# Interface edits in a nanobody designed against a Daldinia NADAR domain-containing protein

The target was a NADAR domain-containing protein from Daldinia.

Target sequence: MPFTNHWRLAKSTRDDKPTKRPSAVPEPKDILYFWRPDERKHGFLSMLYPSPFRDSYFPRKVYPTAEHYLQHHKALLFGDEDTANAVLKCNDPHEARKLADGIKNFDQNIWEENRERIAHDANWHKFTAPYTPRDTLPESCKVWLSISDEALQHAKQMKEALLATDNRQIVHASPLDFIWGNGYWWRISWEKREKWGLNLLGIILMDVRDRIRREEKLKKAMESQEN

Starting nanobody, numbered sequentially along the chain: QVQLQESGGGLVQAGGSLRLSCAASGITISDYYMAWYRQTPGKQRERIAIIKPSGSAQYVDSVKGRFTISRDDAKNTMYLQMNSLIPEDTAVYYCNLILTDGDTYGEFWGRGTQVTVSS

Modelled complex:
């Protein structure tokens, strides 16, 4: 018998009447939950979302997703060039993640010291450096990179889409990840708010959003002084 | 009919160790995320560790460095090695298997095993 309907009912852990008062704090309207890249409204926030972008520092490198960037640079952090190259050759970000689980000479402490910087850079480029036809890249680069008109149009909208989240708290509501996400499905996340994981991806997305605003404000101020 | 059966719980002195097992039947665990939860009386059940099919794991801070989650796909079994136990680790420990399929989400649970750490 299939279990398709059992999934929609999260199990309660409350078996007896609690002795302390339940929380009366209502869920804030300004929390934005996201999980999977195929979610219609906010899937674009996922590291797995297909949004081709360039490395702002090495613009000949094009990444299909932020996940490819993260895992490529994770492999480079440990000098595993074979894994780093394999990550860029695969189209599926799930395969890129799987390849990175086998990085040679991996050290968890070194990774923890660097993962937020690398993930910030991945998301910075994803939202500010989309691959476009008017880039100054050599013509030979364009021949090697098959990017559809749909992907190029979508990439133009990524910065605007992030800014449209206004000042909302961004939470990666993944029941599978309490380092990058909060560790809970969105339907139970507020109930479990005192047990949330680190939500590093949500924090980084908010930091990138704020950084975009700061750099745009500075750019406008400098343009006003020149006139 | 998916079933998860925990074993290995019991009474242990502070500083001691235990190894919990979760044997699965009716499903092959090799493709799924699995987790350990624990619950103390009067508190919400909390996830303390999760393991990917690849064997990569995450831990909450309160058990990091003391507990190790692992899996043996050939035996269709997940484990929790608990070292340096303290009285605050006293709880019922639950095995959990996580299913995702498109836009759906579900979980299977074991019935739990008691761990008691005496001072």
């Amino acid at each position: 018998m299939p279990f398709t309907n059992h999934w929609r009912l999260a199990k309660s852990t409350r078996d007896d009447k609690p002795t302390k008062r339940p929380s009366a704090v209502p869920e804030p309207k300004d929390i934005l939950y996201f999980w999977r890249p195929d979610e219609r409204k906010h899937g674009f926030l996922s590291m797995l979302y297909p949004s081709p972008f360039r490395d702002s520092y090495f613009p000949r490198k094009v990444y299909p997703t932020a996940e490819h960037y993260l895992q490529h640079h994770k492999a480079l952090l440990f000098g595993d060039e074979d894994t780093a190259n394999a990550v860029l050759k695969c189209n599926d970000p799930h395969e890129a993640r799987k390849l990175a689980d086998g990085i040679k000479n991996f050290d968890q402490n070194i990774w923890e010291e660097n993962r937020e910087r690398i993930a910030h850079d991945a998301n910075w480029h994803k939202f500010t450096a989309p691959y476009t036809p008017r880039d100054t890249l050599p013509e030979s680069c364009k021949v090697w990179l098959s990017i559809s008109d749909e992907a190029l149009q979508h990439a133009k909208q990524m910065k605007e889409a992030l800014l449209a989240t206004d000042n909302r708290q961004i939470v990666h509501a993944s029941p599978l990840d309490f380092i990058w996400g909060n560790g809970y499905w969105w339907r139970i996340s507020w109930e479990k708010r005192e047990k949330w994981g680190l939500n590093l991806l949500g924090i980084i997305l908010m930091d990138v959003r704020d950084r975009i605003r700061r750099e745009e404000k500075l750019k406008k101020a400098m343009e006003s002084q020149e006139n | 009919q998916v079933q998860l059966q925990e074993s290995g719980g019991g009474l242990v002195q502070a500083g001691g160790s235990l190894r919990l097992s979760c044997a699965a039947s009716g499903i092959t665990i090799s493709d799924y995320y699995m987790a350990w939860y624990r619950q103390t009386p009067g508190k919400q059940r909390e996830r303390i560790a999760i393991i990917k099919p690849s064997g990569s794991a995450q831990y909450v801070d309160s058990v990091k460095g003391r507990f190790t989650i692992s899996r043996d796909d050939a035996k269709n079994t997940m484990y929790l090695q608990m070292n340096s136990l303290i009285p605050e680790d006293t709880a019922v420990y639950y095995c959990n298997l996580i299913l995702t399929d498109g836009d759906t989400y579900g979980e299977f649970w074991g019935r739990g095993t008691q761990v008691t750490v005496s001072s």

All structures and effects on binding described here were computed, and none was measured.

## 1. Ile50Val

Ile50Val was predicted to weaken binding greatly. In the starting design, Ile50 of CDR2 rested against target Leu176 and Phe178, whereas the variant could not be placed reliably. Valine is one carbon smaller and may have left this hydrophobic patch poorly covered. The starting design remained the current lead.

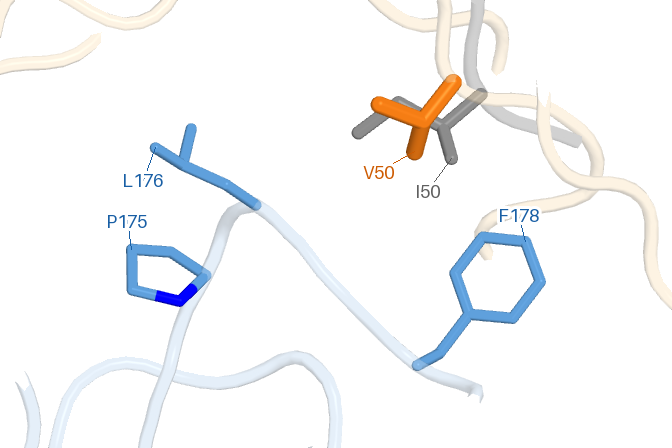
Ile50Val is shown with the old side chain in gray, the new one in orange and target Pro175, Leu176 and Phe178 in blue. Dashes in these pictures mark polar contacts in a single prediction; the discussion ignores those that don't recur across predictions.

## 2. Thr100Met

The modelled interaction got weaker with Thr100Met. This CDR3 threonine had contacted target Trp35 and hydrogen-bonded to target Arg36. In a shifted pose, methionine kept only the Trp35 contact, suggesting that extra hydrophobic bulk did not compensate for losing the hydroxyl.

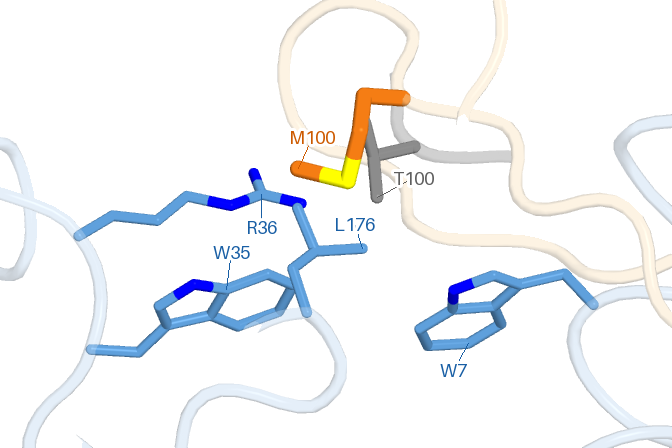
Thr100Met is shown with target Trp7, Trp35, Arg36 and Leu176.

## 3. Ser56Val

The Ser56Val variant was predicted to bind more tightly and became the current lead. Ser56 in CDR2 had hydrogen-bonded to target Asp101, and valine lay against that residue instead. Binder Ser54 and Lys52 supplied polar partners for the carboxylate in this design, so close packing may have been more useful at position 56 than another hydroxyl.

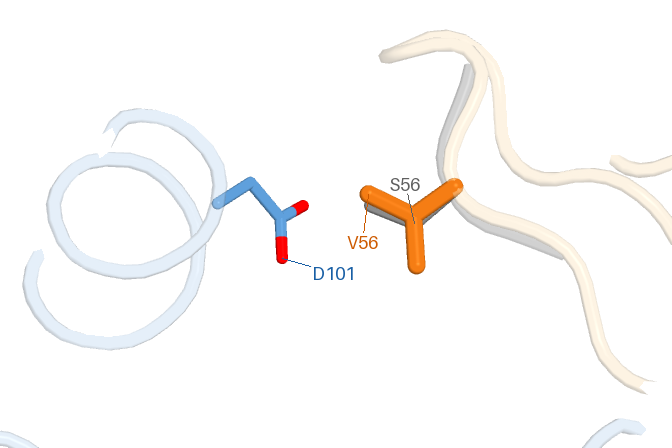
Ser56Val is shown beside target Asp101.

## 4. Ser54Lys + Ile98Gly + Thr104Asp

Together, these edits were predicted to impair binding severely. In the current lead, Ser54 hydrogen-bonded to target Asp101, while in CDR3 Ile98 met target Leu176 and Thr104 grazed target Arg36. No dependable pose emerged for the variant. Glycine removed a hydrophobic side chain and lysine may have been too long for the serine's site, but the effects could not be separated.

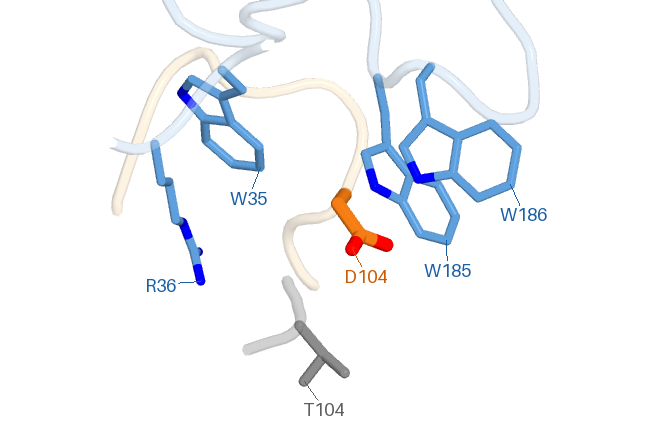
Thr104Asp is overlaid on the earlier pose near target Trp35, Arg36, Trp185 and Trp186.

## 5. Lys52Gln + Thr100Asn + Tyr105Ala

This variant was expected to be a much weaker binder. In the current lead, Lys52 of CDR2 formed a salt bridge with target Asp101, Thr100 contacted target Trp35 and Leu176, and Tyr105 of CDR3 lay against target Trp35, Pro175 and Trp185. The variant's placement was uncertain, plausibly because a positive charge and a broad aromatic surface were removed together.

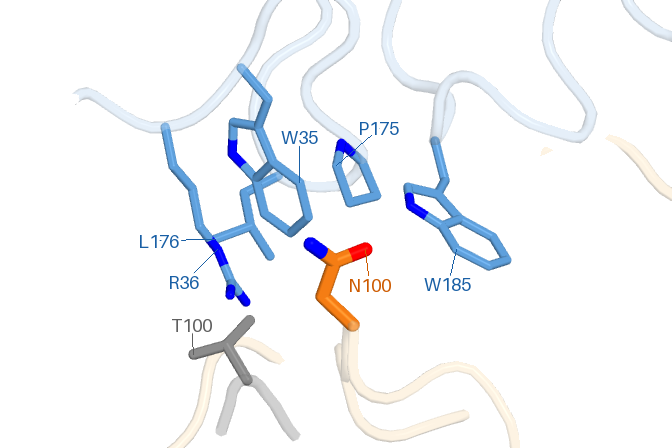
Thr100Asn is overlaid on the earlier pose near target Trp35, Arg36 and Leu176.

## 6. Tyr33Trp

With Tyr33Trp, the nanobody was predicted to bind far more weakly. Tyr33 in CDR1 had leaned on target Leu176, and the variant gave no trustworthy complex. The larger indole may not have fitted the available space.

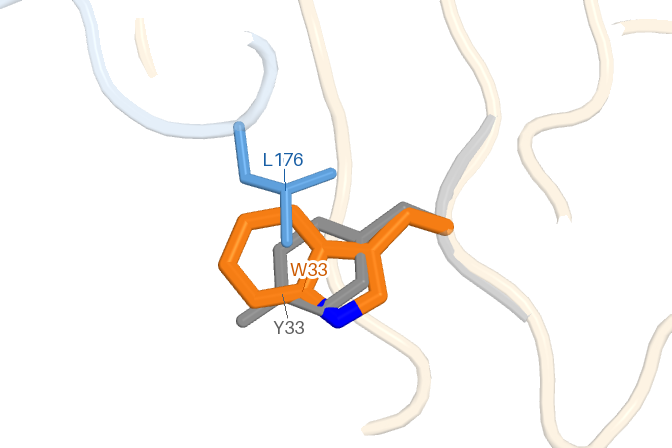
Tyr33Trp is overlaid on the earlier pose beside target Leu176.

## 7. Asp101Gly

Asp101Gly, in the binder's CDR3, left predicted binding essentially unchanged and was not kept. The pose shifted, but aspartate and glycine each only brushed target Arg36, so this acidic side chain probably contributed little.

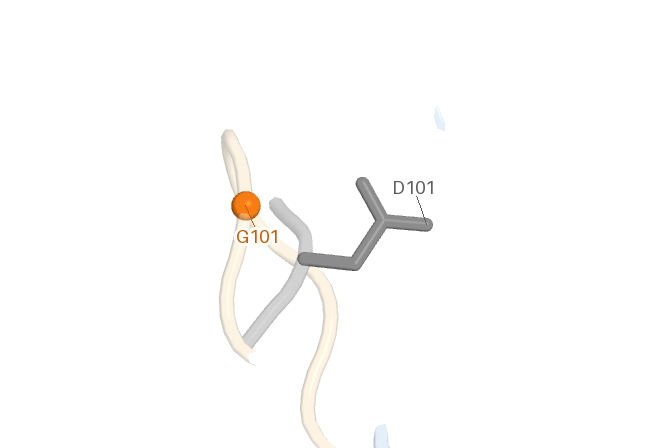
Binder Asp101Gly is shown with the old binder overlaid on the new pose and no target residue near enough to draw.

## 8. Ile98Val + Gly102Asn + Tyr105Gly

These CDR3 edits were predicted to weaken binding. Val98 still met target Leu176 in a shifted pose, but Asn102 lost the backbone hydrogen bond that glycine had made to target Arg36. Gly105 gave up the tyrosine's contacts with target Trp35, Pro175 and Trp185 and merely skimmed target Arg14. Binder Thr100 also left target Trp35, suggesting a wider loosening of the loop.

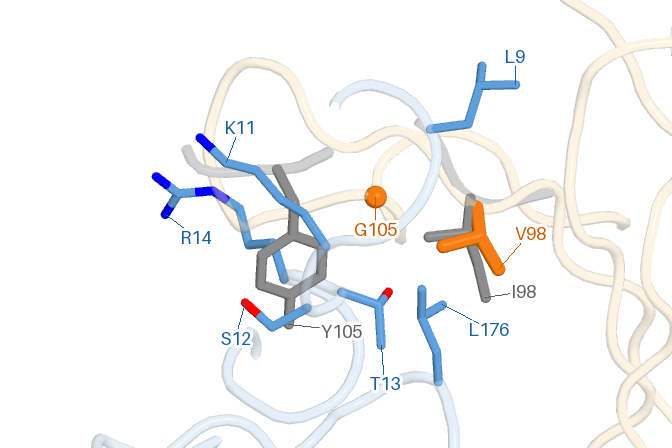
Tyr105Gly and Ile98Val are shown near target Lys11, Arg14 and Leu176, with the old binder overlaid on the new pose.

## 9. Val56Asn + Tyr59Asp + Gly102Gln

The modelled interaction became much weaker with this combination. Val56 had rested against target Asp101, Tyr59 of CDR2 had lightly touched target Phe178, and the Gly102 backbone had bonded to target Arg36. The variant could not be positioned with confidence. Lost packing, a charge near a hydrophobic patch and reduced loop flexibility were all possible causes.

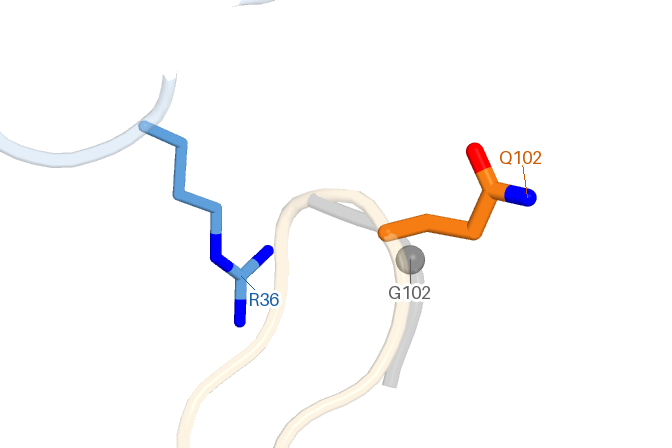
Gly102Gln is overlaid on the earlier pose beside target Arg36.

## 10. Lys52Gln

Lys52Gln alone was predicted to impair binding greatly. The salt bridge to target Asp101 gave way to a marginal contact, the pose shifted, and binder Ser54 lost its packing against the same aspartate. A neutral amide apparently could not replace the positive charge, and this edit may explain much of the loss in variant 5.

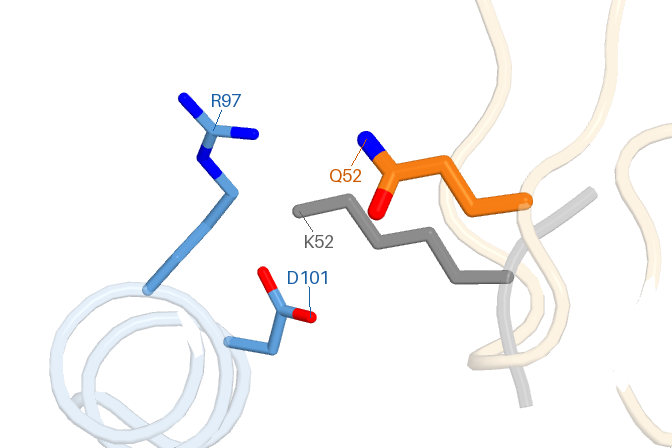
Lys52Gln is shown with target Arg97 and Asp101.

## 11. Asp103Gly + Thr104Asp + Gly106Asp

These CDR3 edits were predicted to strengthen binding, and they joined Ser56Val in the current lead. Neither Asp103 nor Gly106 had made steady contact with the target. In the shifted pose, Gly103 took over from Gly102 the backbone hydrogen bond to target Arg36, and Asp106 formed a salt bridge with target Arg14. Position 104 only grazed Arg36 before and after. The new charge pair and a more flexible backbone could each have helped, although neither was tested alone.

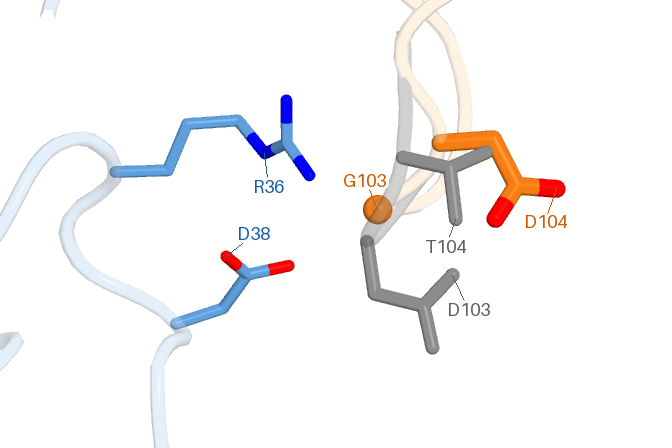
Thr104Asp and Asp103Gly are shown near target Arg36 and Asp38, with the old binder overlaid on the new pose.

## 12. Ile50Met + Tyr105Met + Phe108Asp

This variant was predicted to bind more weakly than the current lead. Met50 preserved the contacts with target Leu176 and Phe178, but Met105 held none of the tyrosine's, and binder Thr100 lost target Trp35. In CDR3, Phe108 had lacked a steady partner, and Asp108 only brushed target Lys11. The altered pose brought binder Ile27 and Tyr32 against target Trp7, which seemingly did not offset the losses.

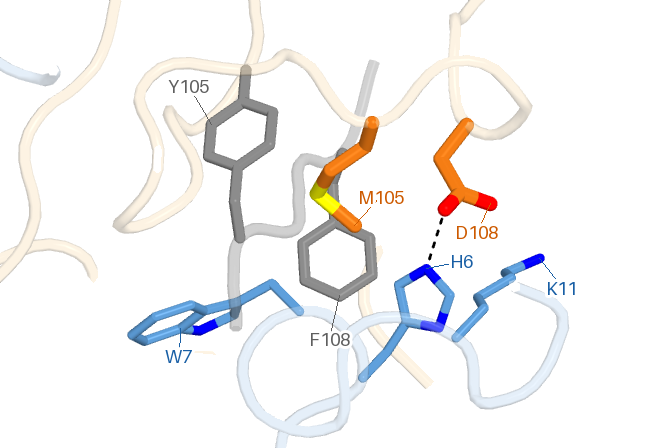
Tyr105Met and Phe108Asp are shown near target His6, Trp7 and Lys11, with the old binder overlaid on the new pose.

## 13. Tyr33His

The Tyr33His variant was expected to bind about as well as the current lead and was not carried forward. Histidine maintained the contact with target Leu176 despite a change in pose. Taken with variant 6, this suggested that the site accommodated a single ring more readily than a fused one.

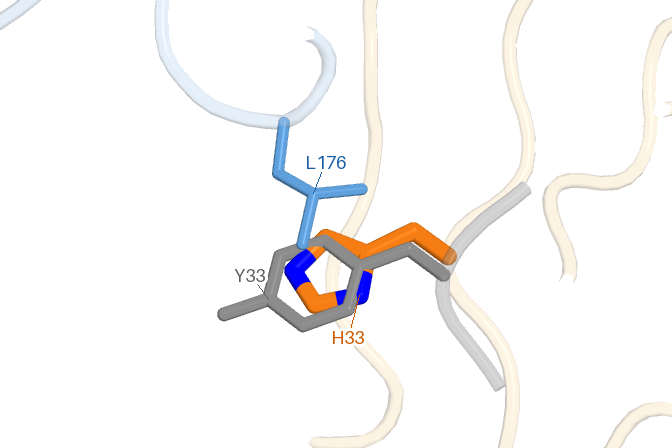
Tyr33His is shown beside target Leu176.

## 14. Ser54Arg + Tyr105Ile + Asp106Ala

This combination was predicted to weaken binding sharply. The pose moved, Arg54 lost the serine's hydrogen bond and packing with target Asp101, and Ala106 lost the salt bridge to target Arg14. Ile105 still reached target Trp35, Pro175 and Trp185, which made the missing polar interactions the likelier explanation.

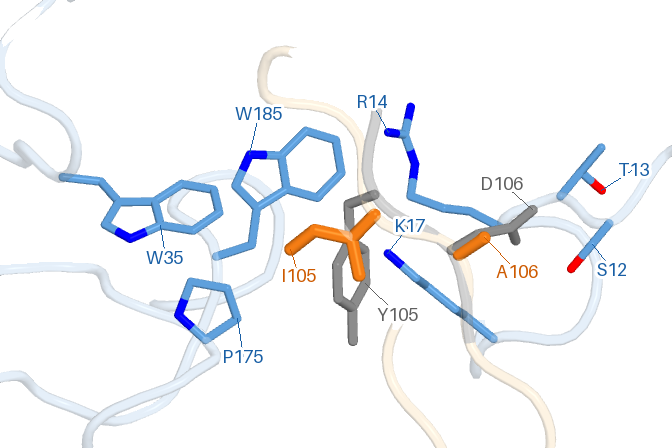
Tyr105Ile and Asp106Ala are shown near target Arg14, Trp35, Pro175 and Trp185, with the old binder overlaid on the new pose.

## 15. Ile50Leu + Tyr105Arg + Phe108Ser

These edits were expected to give a far weaker binder. Ile50 had covered target Leu176 and Phe178, and Tyr105 target Trp35, Pro175 and Trp185, while Phe108 had no stable contact. No reliable pose was found. Charged arginine may have suited the tyrosine's nonpolar site poorly, and leucine's different branching may have added to the loss.

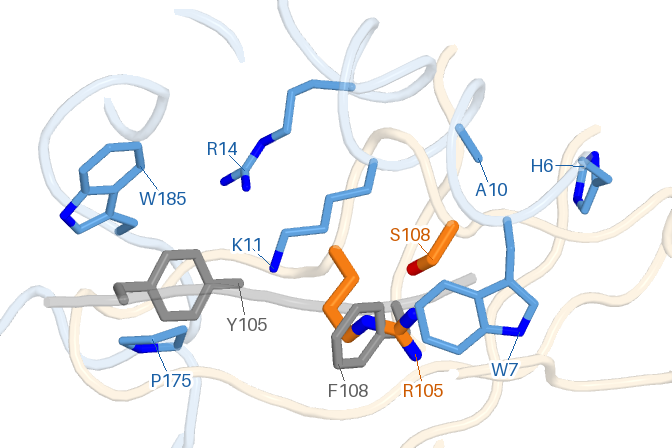
Tyr105Arg and Phe108Ser are overlaid on the earlier pose near target Trp7, Lys11, Arg14, Pro175 and Trp185.

## 16. Asp104Gln

Asp104Gln made no appreciable difference to the modelled interaction, and the current lead was retained. Both side chains made only glancing contact with target Arg36, although the shifted pose placed binder Lys52 near the like-charged target Arg97. The negative charge at position 104 was therefore unlikely to have been essential to the gain in variant 11.

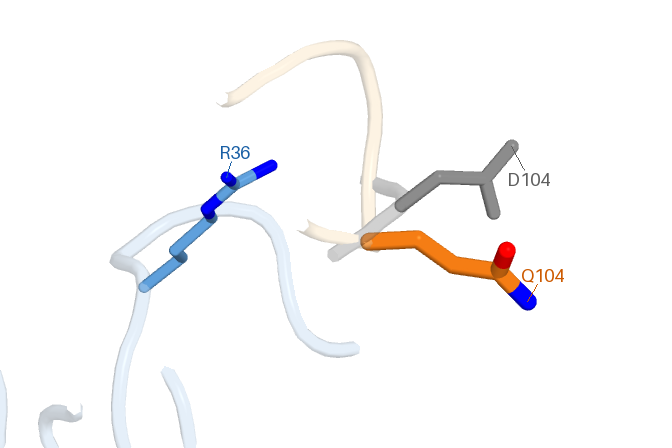
Asp104Gln is shown beside target Arg36.

## 17. Ser54Asn + Gln58Trp + Asp106Trp

This variant was predicted to bind much more weakly. Gln58 in CDR2 had hydrogen-bonded to target Asp177 and the Phe178 backbone while nestling against both residues and Ile179. Trp58 retained only the packing with Phe178. Asn54 kept a hydrogen bond to target Asp101, but Trp106 lost the salt bridge to target Arg14. As the pose shifted, binder Glu46 parted from target Lys195, binder Ile50 left target Leu176, and binder Arg45 approached the like-charged Arg14. The bulky tryptophans may thus have disturbed the interface well beyond their own sites.

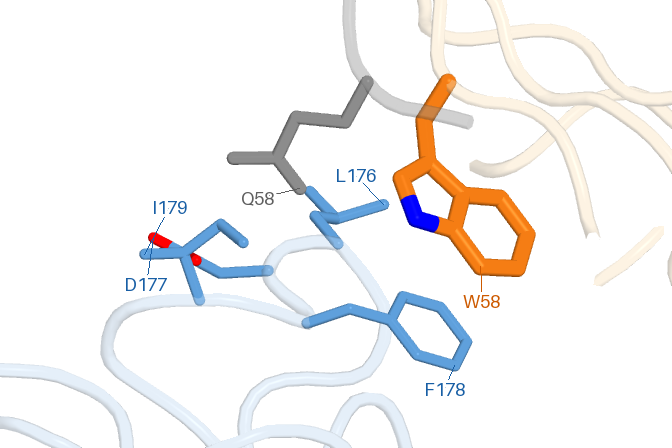
Gln58Trp is shown with target Leu176, Asp177, Phe178 and Ile179.

## Final design and target preferences

The best design was variant 11, which carried Ser56Val + Asp103Gly + Thr104Asp + Gly106Asp. It was predicted to bind much more tightly than the starting nanobody, with moderate confidence in the modelled interface.

Final sequence: QVQLQESGGGLVQAGGSLRLSCAASGITISDYYMAWYRQTPGKQRERIAIIKPSGVAQYVDSVKGRFTISRDDAKNTMYLQMNSLIPEDTAVYYCNLILTDGGDYDEFWGRGTQVTVSS

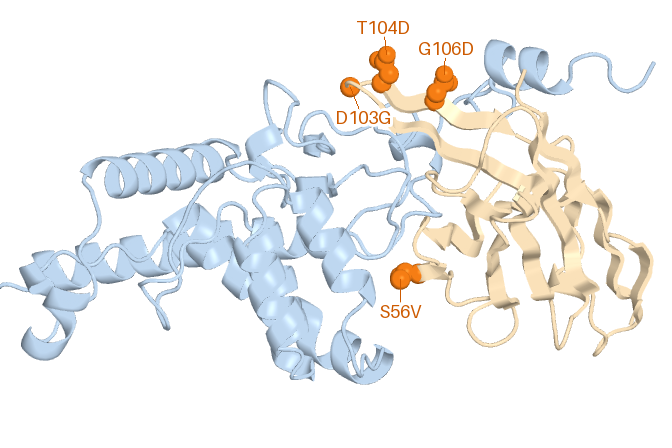
The final complex is shown with the target in pale blue, the binder in pale orange and side chains that differ from the start as orange spheres.

The predictions favored a binder that covered target Leu176 and Phe178 with Ile50, an aliphatic residue at 98 and a single ring at 33, while Thr100 and Tyr105 covered the surface around target Trp35. Among polar contacts, they favored a positive charge at 52 and serine at 54 for target Asp101, with Val56 alongside. They also favored glutamine at 58 for target Asp177, an acid at 106 for target Arg14 and a CDR3 glycine offering its backbone to target Arg36. Binder framework residues, including Glu46, Arg47, Val60 and Lys64, made further contacts but were never varied.

Single edits argued against neutralizing Lys52, shortening Ile50, or placing tryptophan at 33 or methionine at 100, whereas binder positions 101 and 104 tolerated the substitutions tried alone. The predictions also disfavored replacing Tyr105 or Asp106 and adding bulk at 54 or 58, although that evidence came only from combined edits.